Q: How does an antibody grip a site where nonpolar side chains and exposed backbone lie among charges of both signs? The target is a LuxR family transcriptional regulator from an unclassified Streptomyces, possibly just one domain.

Target sequence: MCEAATEGRLRAPGDPDGIPLLTGRERQTLFLVGTGAGNRLIARRLGISERTVRAHLSNAVRKIGVRSRAEAAVFAFAYLDLVDIPAAAEPR

Starting antibody Fv: VH: QVQLVQSGAEVKKPGASVKVSCKAFGYTFTSHTIHWVRQAPGQGLEWVGWIFPKYGITKYAQKFQGRVTMTRDTSISTAYMELSRLRSDDTAVYYCARGDQVDDGVTLGVWGQGTMVTVSS VL: DIQMTQSPSSVSASVGDRVTIACRASQDIDTFLNWYQQRPGKAPQLLIYAASKLQSGVPSRFSGSGSGTDFTLTINSLQPEDFATYYCQQVGKAPITFGGGTKLEIK

Structure prediction before any mutation:
């Protein structure tokens, strides 16, 4: 089913095999990037500094094999629906 | 209480297959990965692969690619690992473990009790 | 794949001793390292994650340190229940890999 649905379409960048390596904060950060949130909003929602948000994003992009924030956002939109996201990670 | 309960010990002949089950309790089965890790007698821990039960997505260690299949039945919160074309060096205890994505880490935080698989003629 | 080298492979110690176990990664894994304890006949149990963070319920005599490639597990004032095998595990890069283990035996 999933394989047939993706073979006729452009594939999102990145490697979903990296999803189990994301820490809870990296996963939350990446999810919020996928909603279009900037680092200041992410920092506020997670209760951490913008420097820490950048570190989480840097680690996340390395684990999922993307090269830019734009690719990270596409990855998050395409793949993070494969893993349940805690309600606290959603933007308000 | 979070718990993983595995099927009982198996004795197999070379060339056969074995299917080990891992039933999850006390959490939403589809919200966490299940990893399989084996340990031959007197040896260290060896990662076999993982499954994400919500969609059945799997990744296997290269060593096992082509011989291992991981599946699940979400209706009974159970993961399975099947290893085919068994040989004597597949004799090991096979563990399932829940993958946890905590704030600052990724862990195998909850383990099943292990299933001994013995392959002998 | 990232190779994890533990040292020593075994150590003999007495109740009350301080023991240090090392784990070295073949590549930089930041702080993405876990420590597990395995008692004979039992499944592994998580002790430490993120190199230094103590899992809930683990006694404070256990501590972890390190980042990058060099990591240490320290057990202060050994207790009888601490005689077990200890494994490090990296979770910084797929596939996850374990160290070879360090067996802690009573002297």
């Amino acid at each position: 089913m999933c394989e047939a649905a993706t073979e006729g379409r452009l594939r999102a960048p990145g490697d979903p095999d990296g999803i189990p390596l994301l820490t809870g904060r990296e996963r939350q950060t990446l999810f919020l990037v996928g909603t279009g949130a900037g680092n200041r909003l992410i920092a506020r929602r997670l209760g951490i500094s913008e420097r820490t948000v950048r570190a989480h994003l840097s680690n996340a992009v390395r684990k999922i094999g993307v090269r830019s924030r734009a690719e990270a956002a596409v990855f998050a939109f395409a793949y993070l629906d494969l893993v349940d996201i805690p309600a606290a990670a959603e933007p308000r | 209480q979070v718990q993983l309960v595995q099927s009982g010990a198996e004795v197999k002949k070379p060339g056969a297959s074995v299917k080990v089950s891992c039933k999850a309790f006390g959490y939403t089965f589809t919200s966490h990965t299940i990893h399989w890790v084996r340990q031959a007698p007197g040896q260290g821990l060896e990662w076999v692969g993982w499954i994400f039960p919500k969609y059945g997505i799997t990744k296997y260690a290269q060593k096992f690619q082509g011989r291992v299949t991981m599946t699940r039945d979400t209706s009974i919160s159970t993961a399975y690992m099947e290893l085919s074309r068994l040989r004597s060096d597949d004799t090991a205890v096979y563990y399932c473990a829940r993958g946890d994505q905590v704030d600052d880490g990724v862990t195998l935080g909850v383990w099943g009790q292990g299933t001994m698989v013995t392959v002998s003629s | 794949d990232i190779q994890m080298t533990q040292s020593p492979s075994s150590v003999s110690a007495s109740v009350g001793d301080r023991v240090t176990i090392a784990c070295r990664a073949s590549q930089d894994i930041d702080t993405f390292l876990n420590w597990y304890q395995q008692r004979p006949g039992k499944a592994p149990q998580l002790l430490i994650y993120a190199a230094s963070k103590l899992q809930s319920g683990v006694p404070s005599r256990f501590s972890g340190s390190g980042s990058g490639t060099d990591f240490t597990l320290t057990i202060n004032s050994l207790q009888p229940e601490d005689f077990a095998t200890y494994y490090c595990q990296q979770v910084g890069k797929a596939p996850i890999t374990f160290g070879g283990g360090t067996k802690l035996e009573i002297k």

A: It has to cover the nonpolar surface while finding partners for the polar groups it takes away from water. Every structure and outcome here is computed, not measured in an assay. Each mutant is compared with the template, the best design so far. Antibody residues are labelled heavy or light, all others are the target's, and numbering is sequential along each chain.

Q: What does heavy I57V do?

A: Heavy I57, in CDR-H2, has no consistent contact with the target, and shortening it leaves predicted binding about the same. The valine only grazes target C2, so the missing methyl probably has little to do here. The template keeps isoleucine.

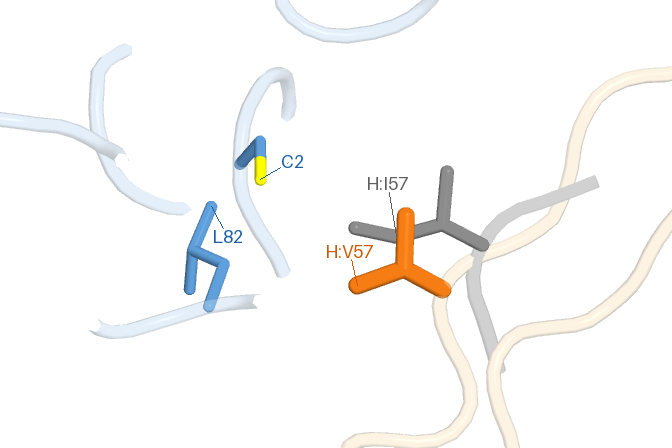
Heavy I57V with target C2 and L82, showing the old side chain in gray, the new one in orange and target residues in blue. The close-ups each come from a single predicted structure, whose polar contacts are dashed; the text counts only contacts that most of the models share.

Q: And heavy G105H?

A: This CDR-H3 glycine brushes target T23 and G24. With histidine, computed binding goes down sharply, so glycine stays. The mutant cannot be placed reliably on the target, which leaves the cause uncertain. The loop may lack room for a ring, or need a backbone shape that glycine adopts most easily.

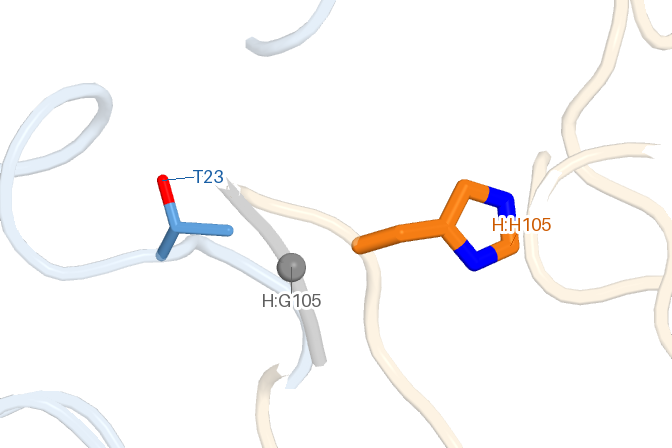
Heavy G105H with target T23.

Q: What about heavy V106T, next door?

A: Heavy V106 rests against target L21 and T23. The modelled interaction gets much weaker, and the mutation is dropped. There is no trustworthy pose to inspect. Threonine is close to valine in shape, though, so the likely cost is a hydroxyl in a spot suited to a methyl.

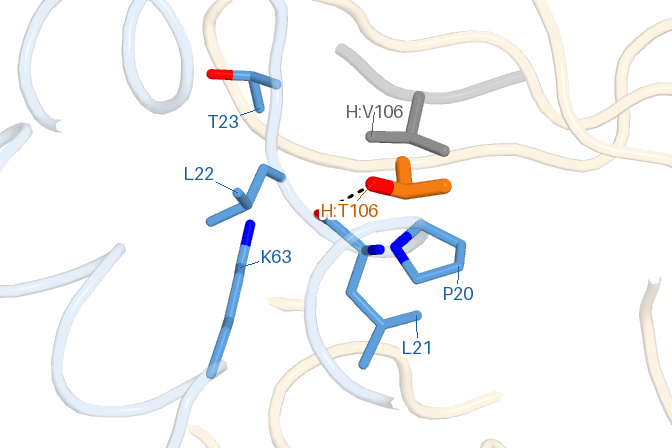
Heavy V106T with target P20, L21, L22, T23 and K63.

Q: How does heavy D103Y fare?

A: Heavy D103, also in CDR-H3, lies against target R25, and its backbone hydrogen-bonds to T23 and the R25 backbone. Predicted binding is weaker with tyrosine, so the template stands. Again the pose is uncertain, and it is only an inference that replacing aspartate disturbs the backbone pairing.

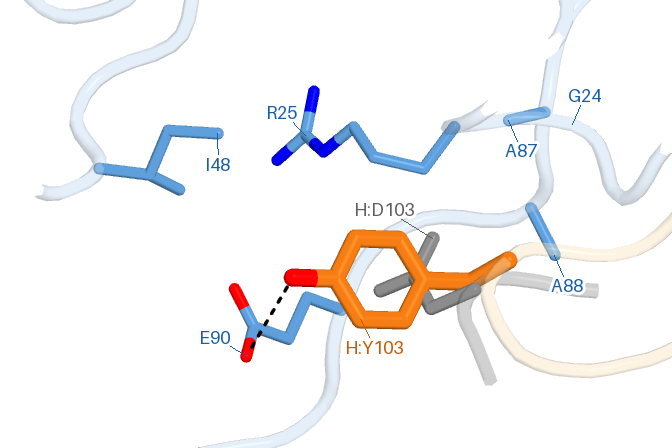
Heavy D103Y with target G24, R25, I48, A87, A88 and E90.

Q: On the other chain, what happens with light F32D?

A: Light F32, in CDR-L1, sits against target T23 and N59. Computed binding goes up, and this mutant becomes the template. The aspartate forms salt bridges with target R62 and K63, which apparently outweigh the like charge of nearby E26. Elsewhere, light D30 gains a hydrogen bond to target N59 and light I96 meets L21, while heavy K54 loses its salt bridge to target D84.

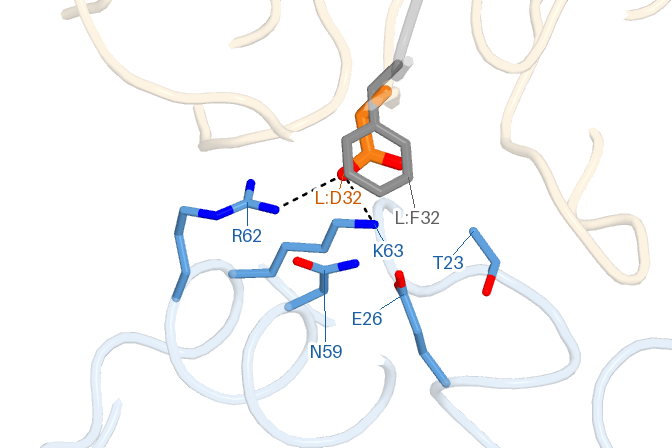
Light F32D with target T23, E26, N59, R62 and K63.

Q: What comes of heavy T33Y?

A: Heavy T33, in CDR-H1, touches target P20. The modelled interaction gets stronger, and tyrosine is carried forward. It contacts the same proline, plausibly to better effect, since aromatic faces stack well on proline rings. Meanwhile, light A94 picks up a contact with target D17, and heavy W50 loses its own.

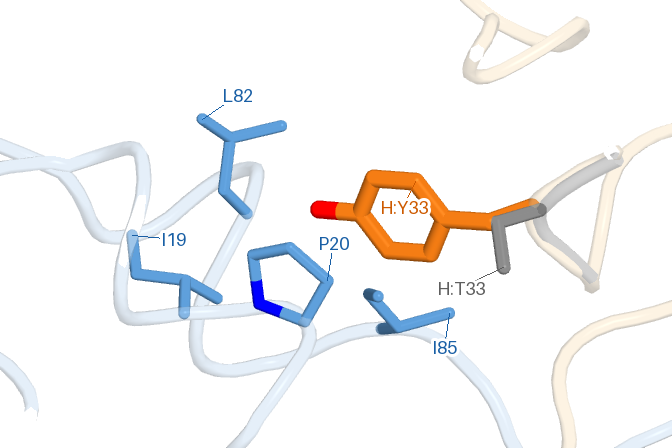
Heavy T33Y with target I19, P20, L82 and I85.

Q: And light V91S?

A: This CDR-L3 valine makes only glancing contact with target L21 and K63. Predicted binding is essentially unchanged, and valine stays. Serine skims the same residues, suggesting that neither side chain contributes much. Light I96 comes off target L21 at no evident cost.

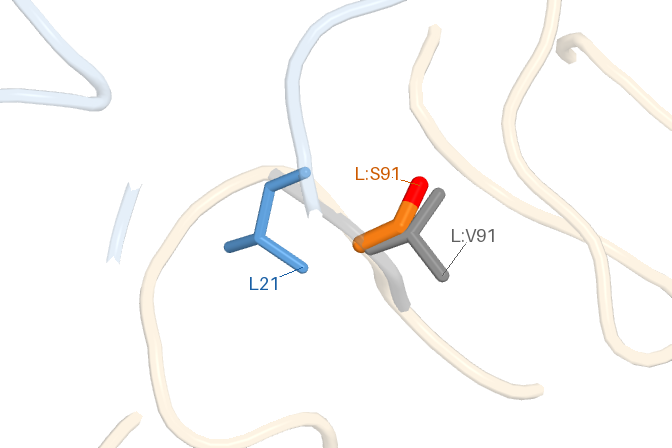
Light V91S with target L21.

Q: What does heavy D103N do?

A: Heavy D103 still holds target T23 and R25 through its backbone. With the amide, computed binding falls steeply, so aspartate is retained. The asparagine's backbone pairs with target G24 instead. Heavy G105 and V106 take up contacts with target P20, while heavy Q101 loses its hydrogen bonds to the I19 and P20 backbone. Because asparagine is nearly the same size, the carboxylate may be what keeps the loop aligned.

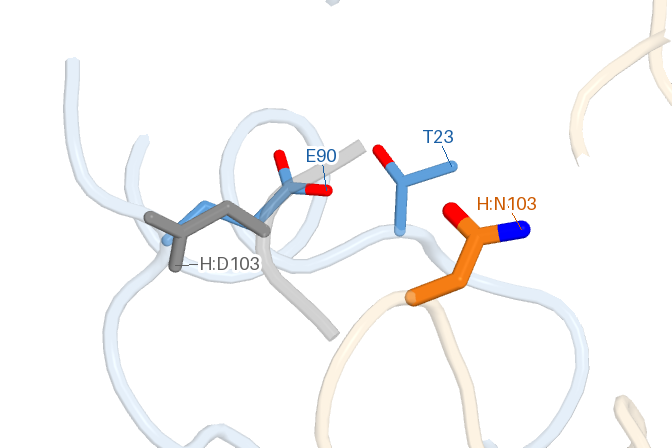
Heavy D103N with target T23 and E90, the old binder laid onto the new pose.

Q: And a smaller side chain there, heavy D103S?

A: This replaces the same aspartate beside target T23 and R25. Predicted binding is weaker, and serine is not kept. The pose shifts, the serine's backbone bonds to target G24, and heavy Q101 again lets go of I19 and P20. A small polar group seems unable to preserve the loop's alignment either.

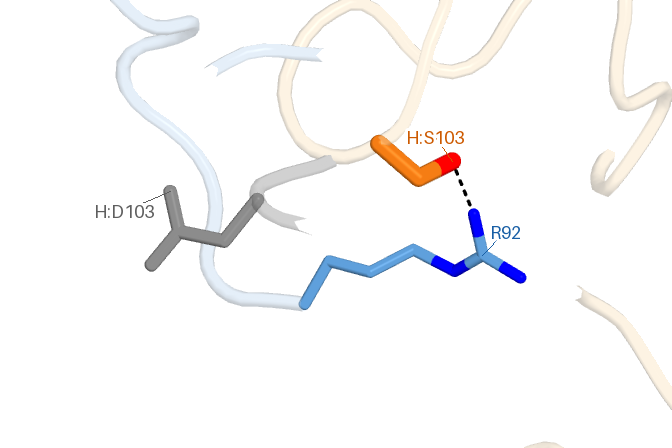
Heavy D103S with target R92, the old binder superposed on the new pose.

Q: What is the effect of heavy R98K?

A: Heavy R98, at the base of CDR-H3, makes no lasting contact with the target. The modelled interaction becomes far weaker, so arginine remains. Lysine has no steady contact either, and heavy Q101 loses a hydrogen bond to the target P20 backbone. The contacts hardly explain so large a drop; arginine may brace the loop from within the antibody.

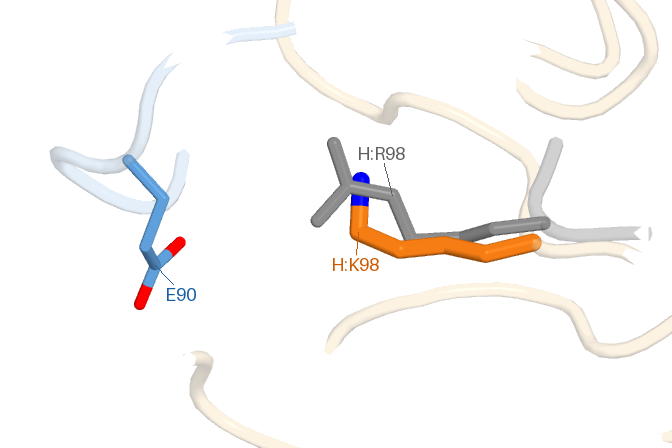
Heavy R98K with target E90.

Q: How about heavy Y33F?

A: Heavy Y33 lies on target P20. Without its hydroxyl, computed binding goes down, and the template keeps tyrosine. Phenylalanine still meets the proline, and heavy T28 gains a hydrogen bond to target E90. However, heavy Y55 leaves target L82, and heavy Q101 loses its bond to P20. The hydroxyl may help seat the surrounding loops, although it has no clear target partner.

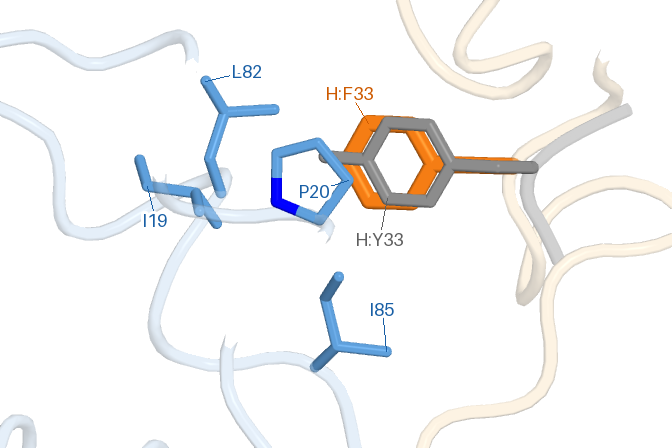
Heavy Y33F with target I19, P20, L82 and I85.

Q: What happens with heavy D103W?

A: The aspartate leans on target R25, with backbone bonds there and to T23. Tryptophan makes the modelled interaction weaker and is set aside. It rests on target T23 and pairs its backbone with G24. New contacts appear, including heavy V102 on target A88, but heavy Q101 loses I19 and P20. Since small, similar and bulky replacements all fall short, the loop probably depends on aspartate's particular charge and shape.

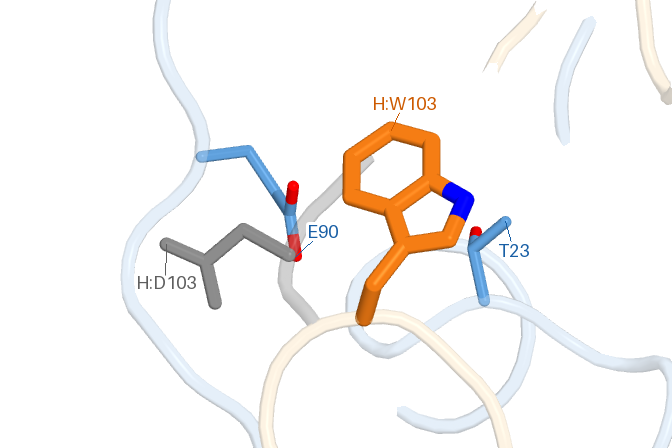
Heavy D103W with target T23 and E90, the old binder overlaid on the new pose.

Q: And light D30N?

A: In the current template, this CDR-L1 aspartate only just reaches target N59 and R62. Predicted binding is stronger, making this mutant the new template. Asparagine hydrogen-bonds to target N59. An amide can both donate and accept, and removing a charge near light D32 may also ease repulsion. Heavy W50 regains target D17, while heavy Q101 loses its bond to the P20 backbone, so that bond appears dispensable.

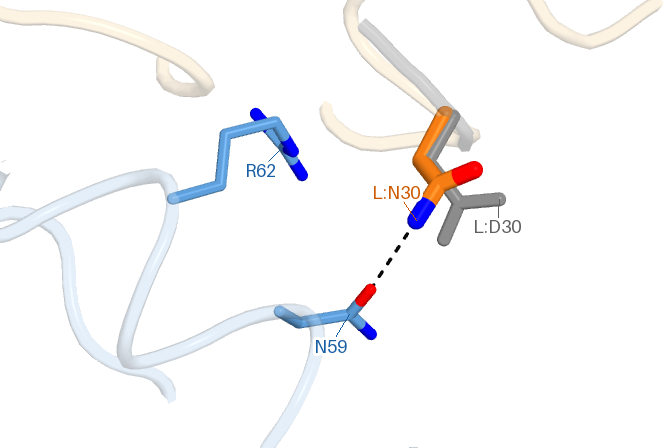
Light D30N with target N59 and R62.

Q: What does heavy I57L do?

A: By now, heavy I57 sits against target L82. Computed binding holds about level, and isoleucine stays. Leucine makes the same contact, so either nonpolar shape seems to serve.

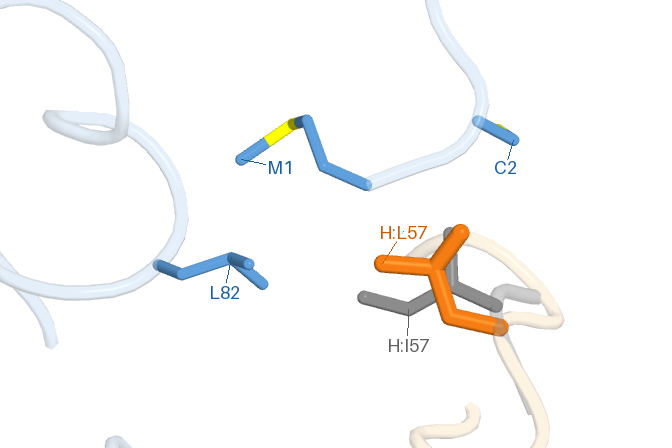
Heavy I57L with target M1, C2 and L82.

Q: How does heavy Y33M fare?

A: The tyrosine ring covers target P20. With methionine, predicted binding is much weaker, and the template is unchanged. Methionine still reaches the proline, but the antibody shifts. Heavy W50 loses target D17 and heavy F52 loses L82 and I85, although heavy K54 recovers its salt bridge to D84. A flexible chain probably cannot position these neighbours as the flat ring does.

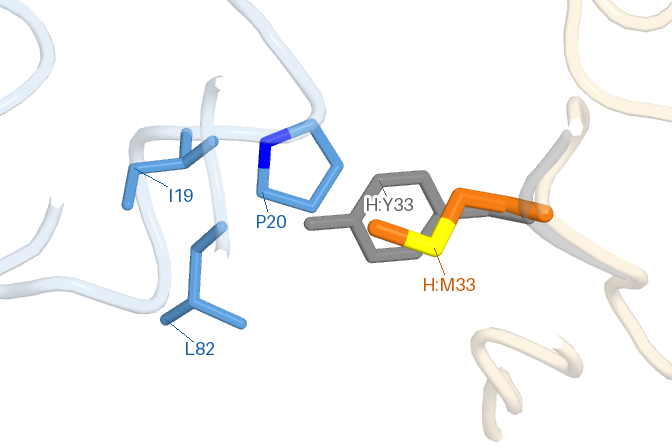
Heavy Y33M with target I19, P20 and L82.

Q: What about heavy D100F?

A: Heavy D100, in CDR-H3, has no regular partner on the target. The modelled interaction is about as strong as before, so the mutation is not carried forward. Phenylalanine lies against target E90 and R92, and heavy V2, T28 and H32 also gain contacts with that tail. A chain end may be too mobile to reward the extra packing.

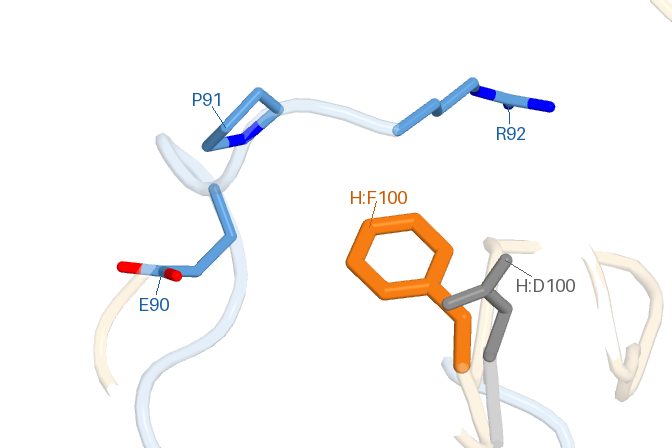
Heavy D100F with target E90, P91 and R92.

Q: Which design comes out best overall?

A: It is light F32D + heavy T33Y + light D30N. Its predicted binding is far stronger than the starting design's, and its interface is modelled with confidence.

Final sequence: VH: QVQLVQSGAEVKKPGASVKVSCKAFGYTFTSHYIHWVRQAPGQGLEWVGWIFPKYGITKYAQKFQGRVTMTRDTSISTAYMELSRLRSDDTAVYYCARGDQVDDGVTLGVWGQGTMVTVSS VL: DIQMTQSPSSVSASVGDRVTIACRASQDINTDLNWYQQRPGKAPQLLIYAASKLQSGVPSRFSGSGSGTDFTLTINSLQPEDFATYYCQQVGKAPITFGGGTKLEIK

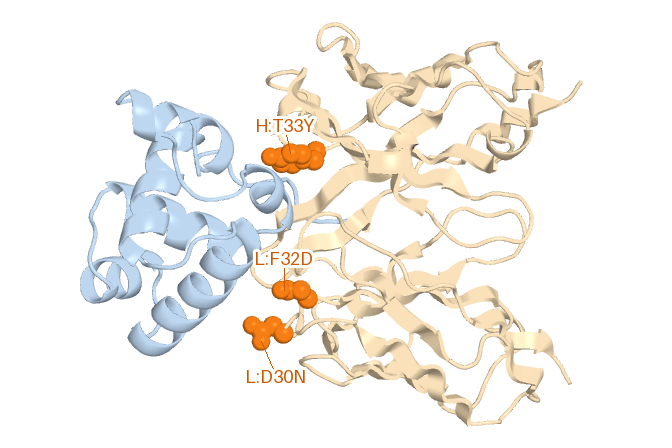
The whole final complex, with the target pale blue, the binder pale orange and side chains that differ from the start as orange spheres.

Q: So what does this target want from a binder?

A: The predictions favor a CDR-H3 that hydrogen-bonds along target I19 to R25, largely to its backbone, using heavy Q101 and the backbone of heavy V102 and D103. Nonpolar heavy V106 covers target L21 to T23. Aspartate at heavy 103, glycine at heavy 105 and arginine at heavy 98 seem to maintain this arrangement.

Around that loop, they favor tyrosine at heavy 33 on target P20, alongside heavy W50. Heavy F52, Y55 and isoleucine or leucine at heavy 57 surround target L82, and heavy K59 pairs with target D17. On the light chain, aspartate at 32 suits target R62 and K63, while a neutral amide at 30 suits N59.

They argue against bulk at heavy 105, polarity at heavy 106, and losing the ring or hydroxyl at heavy 33. Even conservative mutations such as heavy D103N and heavy R98K carry a large predicted cost, whereas extra contact with the target's tail brings no clear computed gain.